Student: The target is an XRE family transcriptional regulator, with this sequence: MSDDVGVRLRALRELRNISQRELARLSGVTHSSLSQIEQGRVSPSVSSLKKILDVIPISIGDFFTMDIERADQVFYQYAELPTRYSGDILYRLVGADRPARALSFLIETYPPGADTGREVAAHRGEETGLVLEGEIEVTVGGRTRHLGPMDTWYFDTNIPHRFRNTGRTACRLISCCTPAQPDMHRSEVHEETPPEAELNSD

The starting minibinder is: MTADEFFERFIALVQRRLERLKEELEREGVSAERRRAEIRLFLRRYFDEFDRLLDRFPDLSDEERFQLIQRFFSDVKSDLQ

Here is the predicted structure of the unmutated complex.
Amino acid sequence: MSDDVGVRLRALRELRNISQRELARLSGVTHSSLSQIEQGRVSPSVSSLKKILDVIPISIGDFFTMDIERADQVFYQYAELPTRYSGDILYRLVGADRPARALSFLIETYPPGADTGREVAAHRGEETGLVLEGEIEVTVGGRTRHLGPMDTWYFDTNIPHRFRNTGRTACRLISCCTPAQPDMHRSEVHEETPPEAELNSD
Amino acid sequence: MTADEFFERFIALVQRRLERLKEELEREGVSAERRRAEIRLFLRRYFDEFDRLLDRFPDLSDEERFQLIQRFFSDVKSDLQ
């Protein structure tokens, strides 16, 4: 049980070229404690683990789920990309496993009639992108343009925006946004009830 | 309902949803690489919800919180093998 945490922690520390002593110093845990955690002799508390992981930095969720051996992956094949749907829009996620990534990079397919609806981020971010094929209607802050292949956009995501395919063929485009988008629950083929709501309905 | 009972039901729900995902990926005939990526992202999504819900049980000690986190990954990861 604790050896899985310790083994993962050692592998991640070594991947980042941080010595055990340096990680202990920066996180504020004792070197002895860190050593015992990595050896699987002691289970860390949540707060101790968070202190350690903040130095990397990496969230607890990413720490337990990421493929550490692929964390430095640079090249991605199209067939390996996970997919998400929002309505009829298909998203392919590039680098979704990267720890502490600063951006989201997506390949998006809009069939005819596909429409994001009005979107606005709660906090400031930026989105940019480029049409690869087909056409897309983009509205930002009340300004609307029809974009075709190689046309681009760049806007602050806290300005209302909307993408829709009013044409007769599919549109494929790439987008990049900051900060990285953690919300993937709308990406499944069918939407599922959040676990909290389902469990609370009992 | 105690925290232990709540999170046992949460984990059981996640396991059922993971089985549905595996069946969908198999029907679609996805590559092994994509299957692994999809499952990791699934686990990350549900762990984020699990972790957020832990804050709803303020009487849990740090040790109890860590044990629940480990239980989530132990039970769900065993289904991946």

Tutor: All structures and binding effects here are computed predictions, not measurements.

Student: What does A37N do in the binder's second helix?

Tutor: Predicted binding is essentially unchanged. Like the alanine, Asn37 rests against the target's Pro82, and it adds a hydrogen bond to the backbone of target Glu80. That bond brings no evident benefit, so the starting design remains the reference, our best so far.

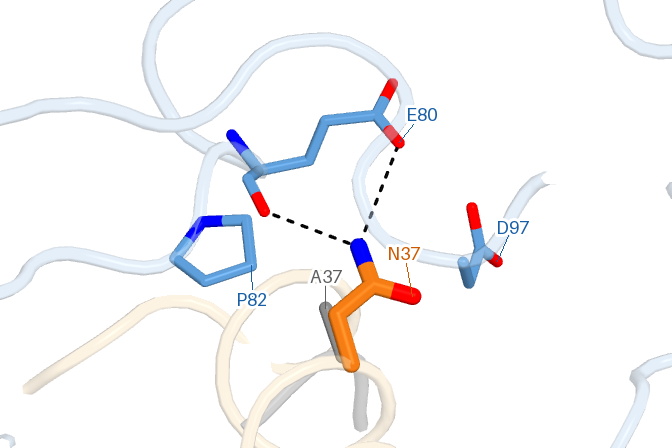
A37N beside target Glu80, Pro82 and Asp97, with the old side chain gray, the new one orange and target residues blue. The close-ups each come from a single predicted structure, whose polar contacts are dashed; the text counts only contacts that most of the models share.

Student: How about R17Q in the first helix, with R45K in the second?

Tutor: The pair leaves predicted binding about the same. Binder Arg17 forms salt bridges with target Glu192 and Glu198, whereas glutamine hydrogen bonds to Glu192 and the backbone of target His190. Binder Lys45 only grazes target His185, where arginine packs. The new contacts may offset the lost ones, and neither replacement is kept.

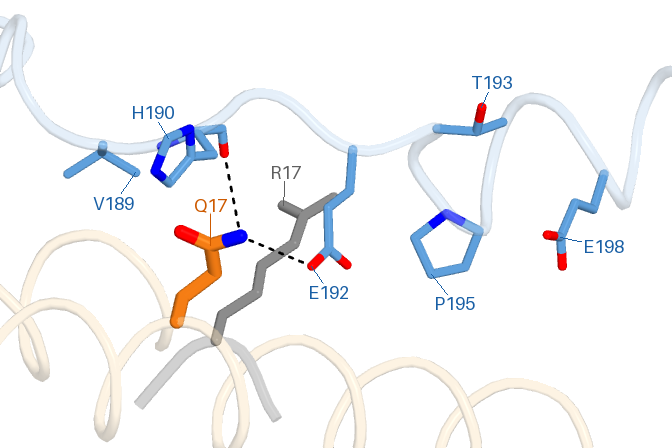
R17Q near target His190, Glu192 and Glu198.

Student: What happens with R9N and F47W?

Tutor: Predicted binding is reduced, so the reference stays. Binder position 9 loses its salt bridge to target Asp202, while Trp47 meets target Ile60 and Gly61 just as phenylalanine does. The previous variant loses that same bridge harmlessly, which casts suspicion on the bulkier tryptophan, though the contacts don't settle it.

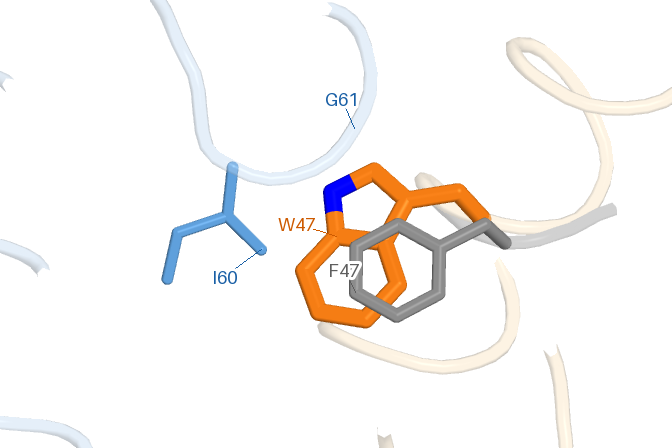
F47W beside target Ile60 and Gly61.

Student: And R20M alone, in the first helix?

Tutor: There is no real change in predicted binding. Binder Arg20 pairs with target Glu192, and methionine finds no lasting partner, so that salt bridge appears dispensable. The reference keeps its arginine.

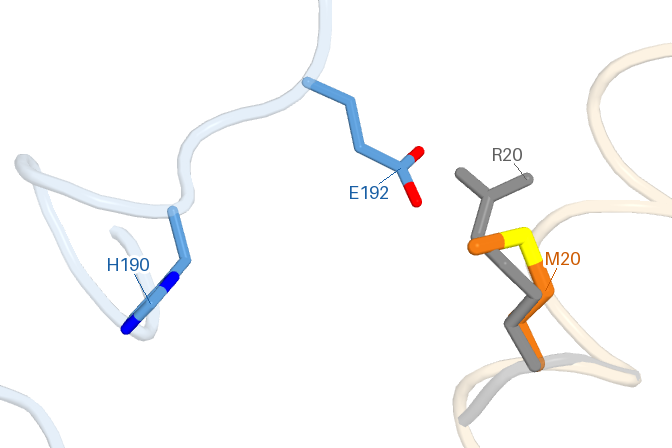
R20M with target His190 and Glu192.

Student: What if the binder takes rings at positions 17 and 45, with R17H and R45Y?

Tutor: Predicted binding again holds roughly level, and neither is adopted. Binder His17 trades arginine's salt bridges for packing against target Val189, His190 and Glu192, while binder Tyr45 lies against target His185 and His190. Both positions seem to tolerate quite different chemistry.

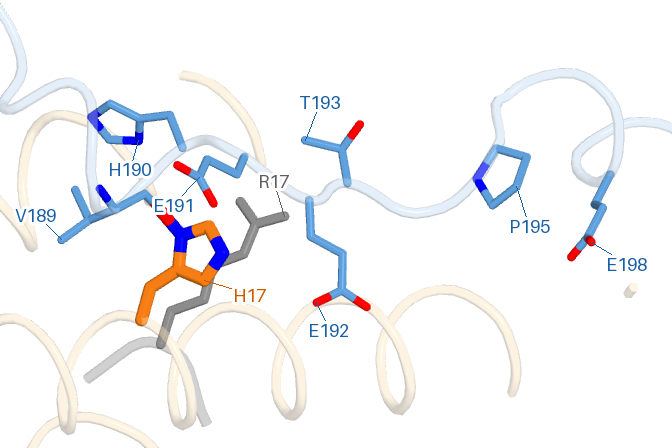
R17H among target Val189, His190, Glu192 and Glu198.

Student: How does R20Y fare with I69K, in the third helix?

Tutor: This variant has reduced predicted binding and is dropped. Binder Tyr20 makes no stable contact, but neither does the harmless methionine there. I69K is therefore the likelier cause: isoleucine packs against target Phe64, whereas lysine meets target Ile60 instead, bringing a charge to a hydrophobic patch.

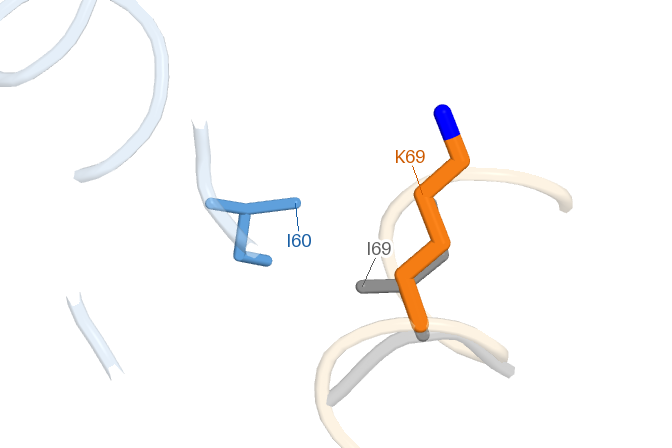
I69K near target Ile60, with the old binder overlaid on the new pose.

Student: What about L53R with Q70Y?

Tutor: Predicted binding is improved. Binder Leu53 lies against the acidic target Glu196; arginine forms a salt bridge with it and hydrogen bonds to the backbone of target Pro194. In the binder's third helix, Gln70 only brushes the target, but tyrosine packs against target Met1 and Val5 and hydrogen bonds to Asp4. Better charge matching, fuller packing or both could be responsible. Both replacements enter the new reference.

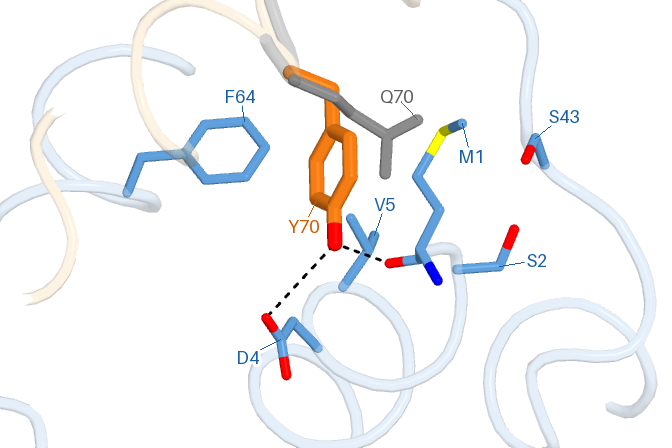
Q70Y near target Met1, Asp4, Val5 and Ser43.

Student: On that reference, what does R36E do?

Tutor: It leaves predicted binding practically unchanged. Binder Arg36 sits near the like charge of target Arg70, but glutamate makes no persistent contact in its place. Any repulsion there probably costs little, and the replacement is not kept.

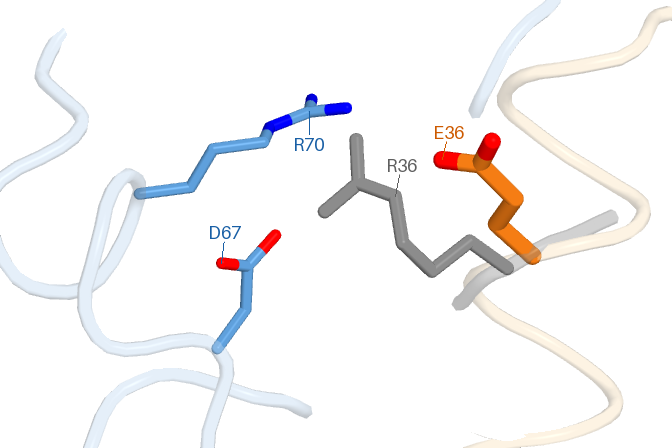
R36E with target Asp67 and Arg70.

Student: And E38L together with L80P?

Tutor: Predicted binding is greatly reduced, and both are discarded. Binder Glu38 touches target Pro82, hydrogen bonds to the Thr83 backbone and forms a salt bridge with Arg84; leucine does none of this. Binder Pro80 loses leucine's contact with target Thr65, and proline may also disturb the helix end. The binder's pose shifts, and either replacement could be to blame.

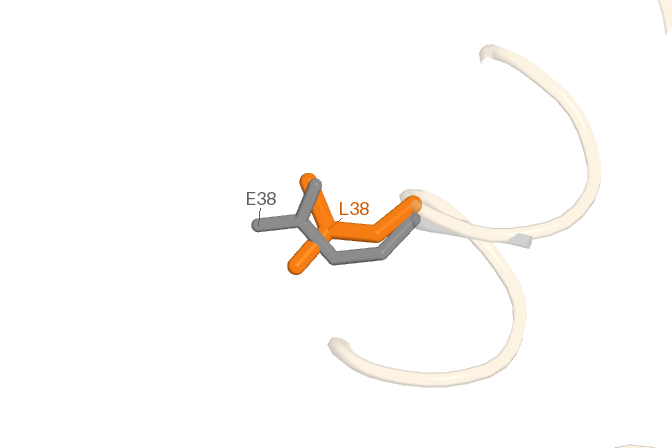
E38L with the old binder overlaid on the new pose and no target residue near enough to draw.

Student: What comes of R45K when paired with F73I?

Tutor: The result is reduced predicted binding, so the reference stands. Binder Lys45 just skims target Glu191, where the reference's arginine sits near target Arg84. Binder Phe73 spans target Phe64 and Thr65, but isoleucine reaches only Phe64. Since R45K is tolerated in an earlier pair, losing the aromatic ring is the more plausible cause.

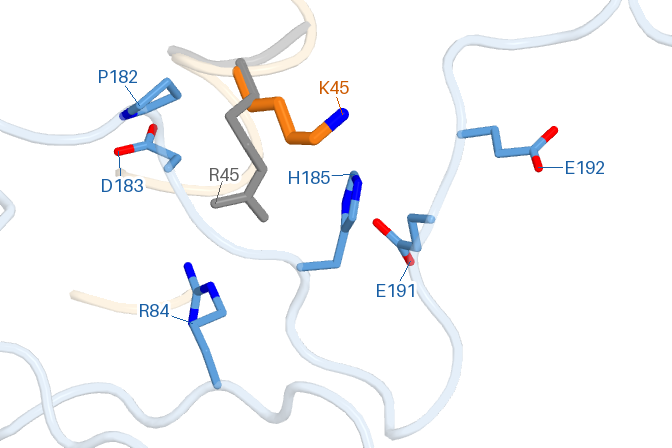
R45K among target Arg84, His185 and Glu191.

Student: Back at binder position 37, what does A37V do?

Tutor: With valine, predicted binding is improved. It keeps alanine's contact with target Pro82 and also reaches target Asp97. Asparagine brings no gain here, so the benefit seems to come from compact, nonpolar bulk rather than size alone. This variant becomes the reference.

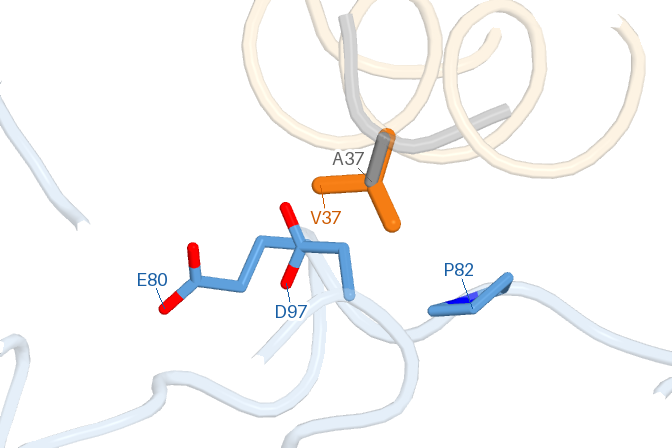
A37V beside target Glu80, Pro82 and Asp97.

Student: How do R40K and D48Q do, both in the second helix?

Tutor: They reduce predicted binding sharply and are left behind. Binder Arg40 bridges target Asp67 and Asp97 and hydrogen bonds to the Thr65 backbone. Lysine holds Asp97 but loses those other bonds, perhaps because it lacks arginine's broad, forked tip. Binder Gln48 keeps aspartate's bond to the target Gly61 backbone but loses the one to Ser59. Their separate costs are unknown.

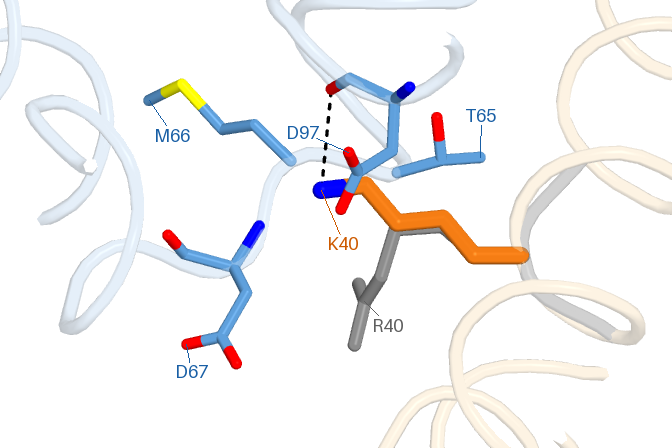
R40K with target Thr65, Met66, Asp67 and Asp97.

Student: What is the effect of R56S?

Tutor: Predicted binding is about unchanged. Serine gives up binder Arg56's salt bridge with target Glu196 and gains nothing steady, suggesting that this bridge contributes little. The reference is retained.

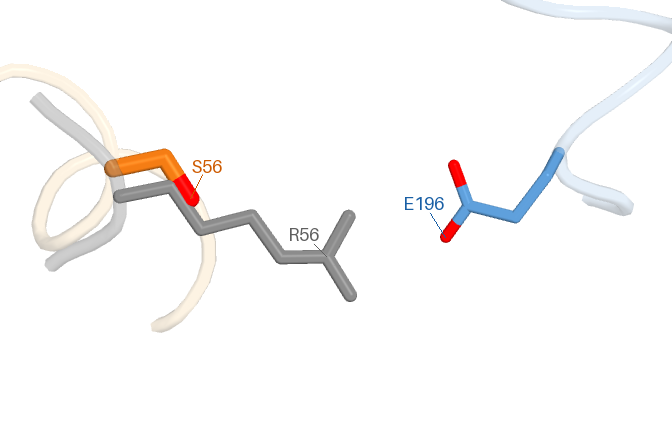
R56S with target Glu196.

Student: And R34E with R53L, which restores the original leucine?

Tutor: Here predicted binding is reduced by a large margin, so neither is carried forward. Binder Arg34 lies along target Glu80 to Thr83, hydrogen bonding to Thr83 and the Leu81 backbone. Glutamate keeps much of the packing but bonds instead to the Thr83 backbone and target Arg92. Binder Arg53 has only glancing contacts in this reference, and leucine returns to target Glu196. The salt bridge from binder Glu24 to target Arg186 also disappears. The charge reversal may be the main cause, but R53L undoes part of a favorable pair and could contribute.

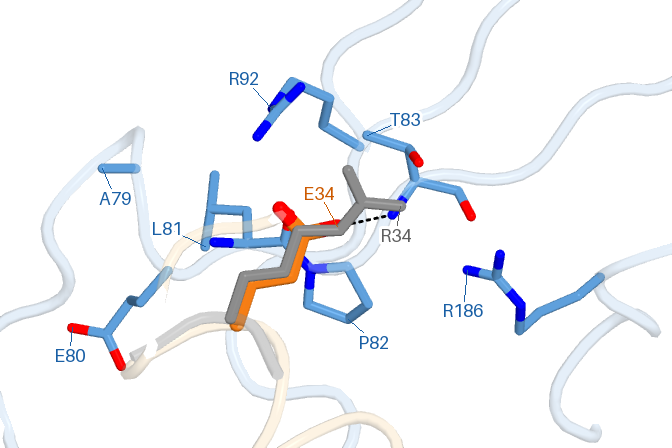
R34E near target Glu80, Leu81, Thr83, Arg92 and Arg186.

Student: What do R65H and F66M do in the third helix?

Tutor: Together they improve predicted binding, and both are kept. Binder His65 stays against target Val46 without placing arginine's positive charge near target Lys50. Binder Phe66 touches target Val5 and Pro44, whereas the flexible methionine settles against Ser45, Val46 and Leu49. Nearby, binder Tyr70 switches its hydrogen bond from target Asp4 to Ser43. Less repulsion or a better fit could explain the gain.

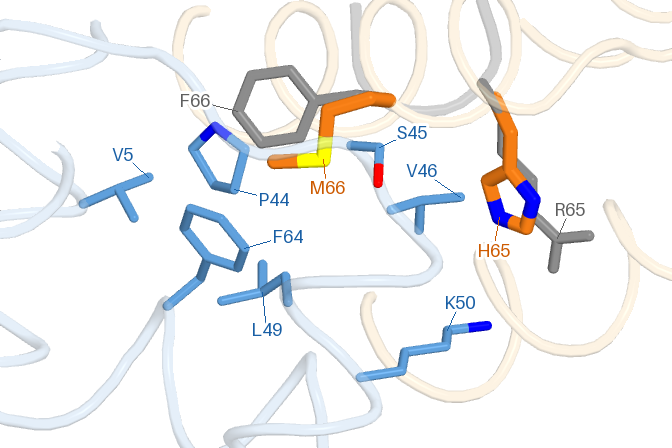
F66M and R65H near target Ser45, Val46, Leu49 and Lys50.

Student: Which design is best overall?

Tutor: The one carrying A37V, L53R, R65H, F66M and Q70Y. Its predicted binding is greatly improved over the start, and its interface is modelled with confidence.

Its sequence is: MTADEFFERFIALVQRRLERLKEELEREGVSAERRRVEIRLFLRRYFDEFDRRLDRFPDLSDEEHMQLIYRFFSDVKSDLQ

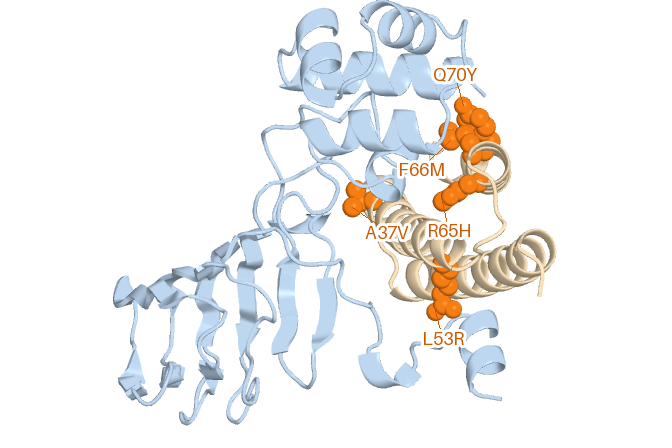
The final complex, with the target pale blue, the binder pale orange and side chains that differ from the start as orange spheres.

Student: So what does this target want from a binder?

Tutor: The predictions favor an interface carried by the binder's second and third helices. On the second, they favor a small hydrophobic Val37 against target Pro82 and Asp97, the only gain traced to a single replacement. Around it they prefer specific polar groups: Arg34 and Glu38 toward target Thr83 and Arg84, Arg40 toward target Asp67, Asp48 toward target Ser59, and possibly Arg53 toward target Glu196.

On the third helix, they favor uncharged packing: His65 and Met66 around target Val46, hydrophobic Ile69 and aromatic Phe73 against target Phe64, and Tyr70 over target Met1 and Val5. These preferences, like the polar ones, are inferred from paired replacements.

Binder positions 17, 20, 36, 45 and 56 look tolerant. The predictions argue against disturbing the polar network at 34, 38, 40 and 48, even with similar residues, and suggest avoiding a positive charge at 69, a smaller side chain at 73, tryptophan at 47 and proline at 80.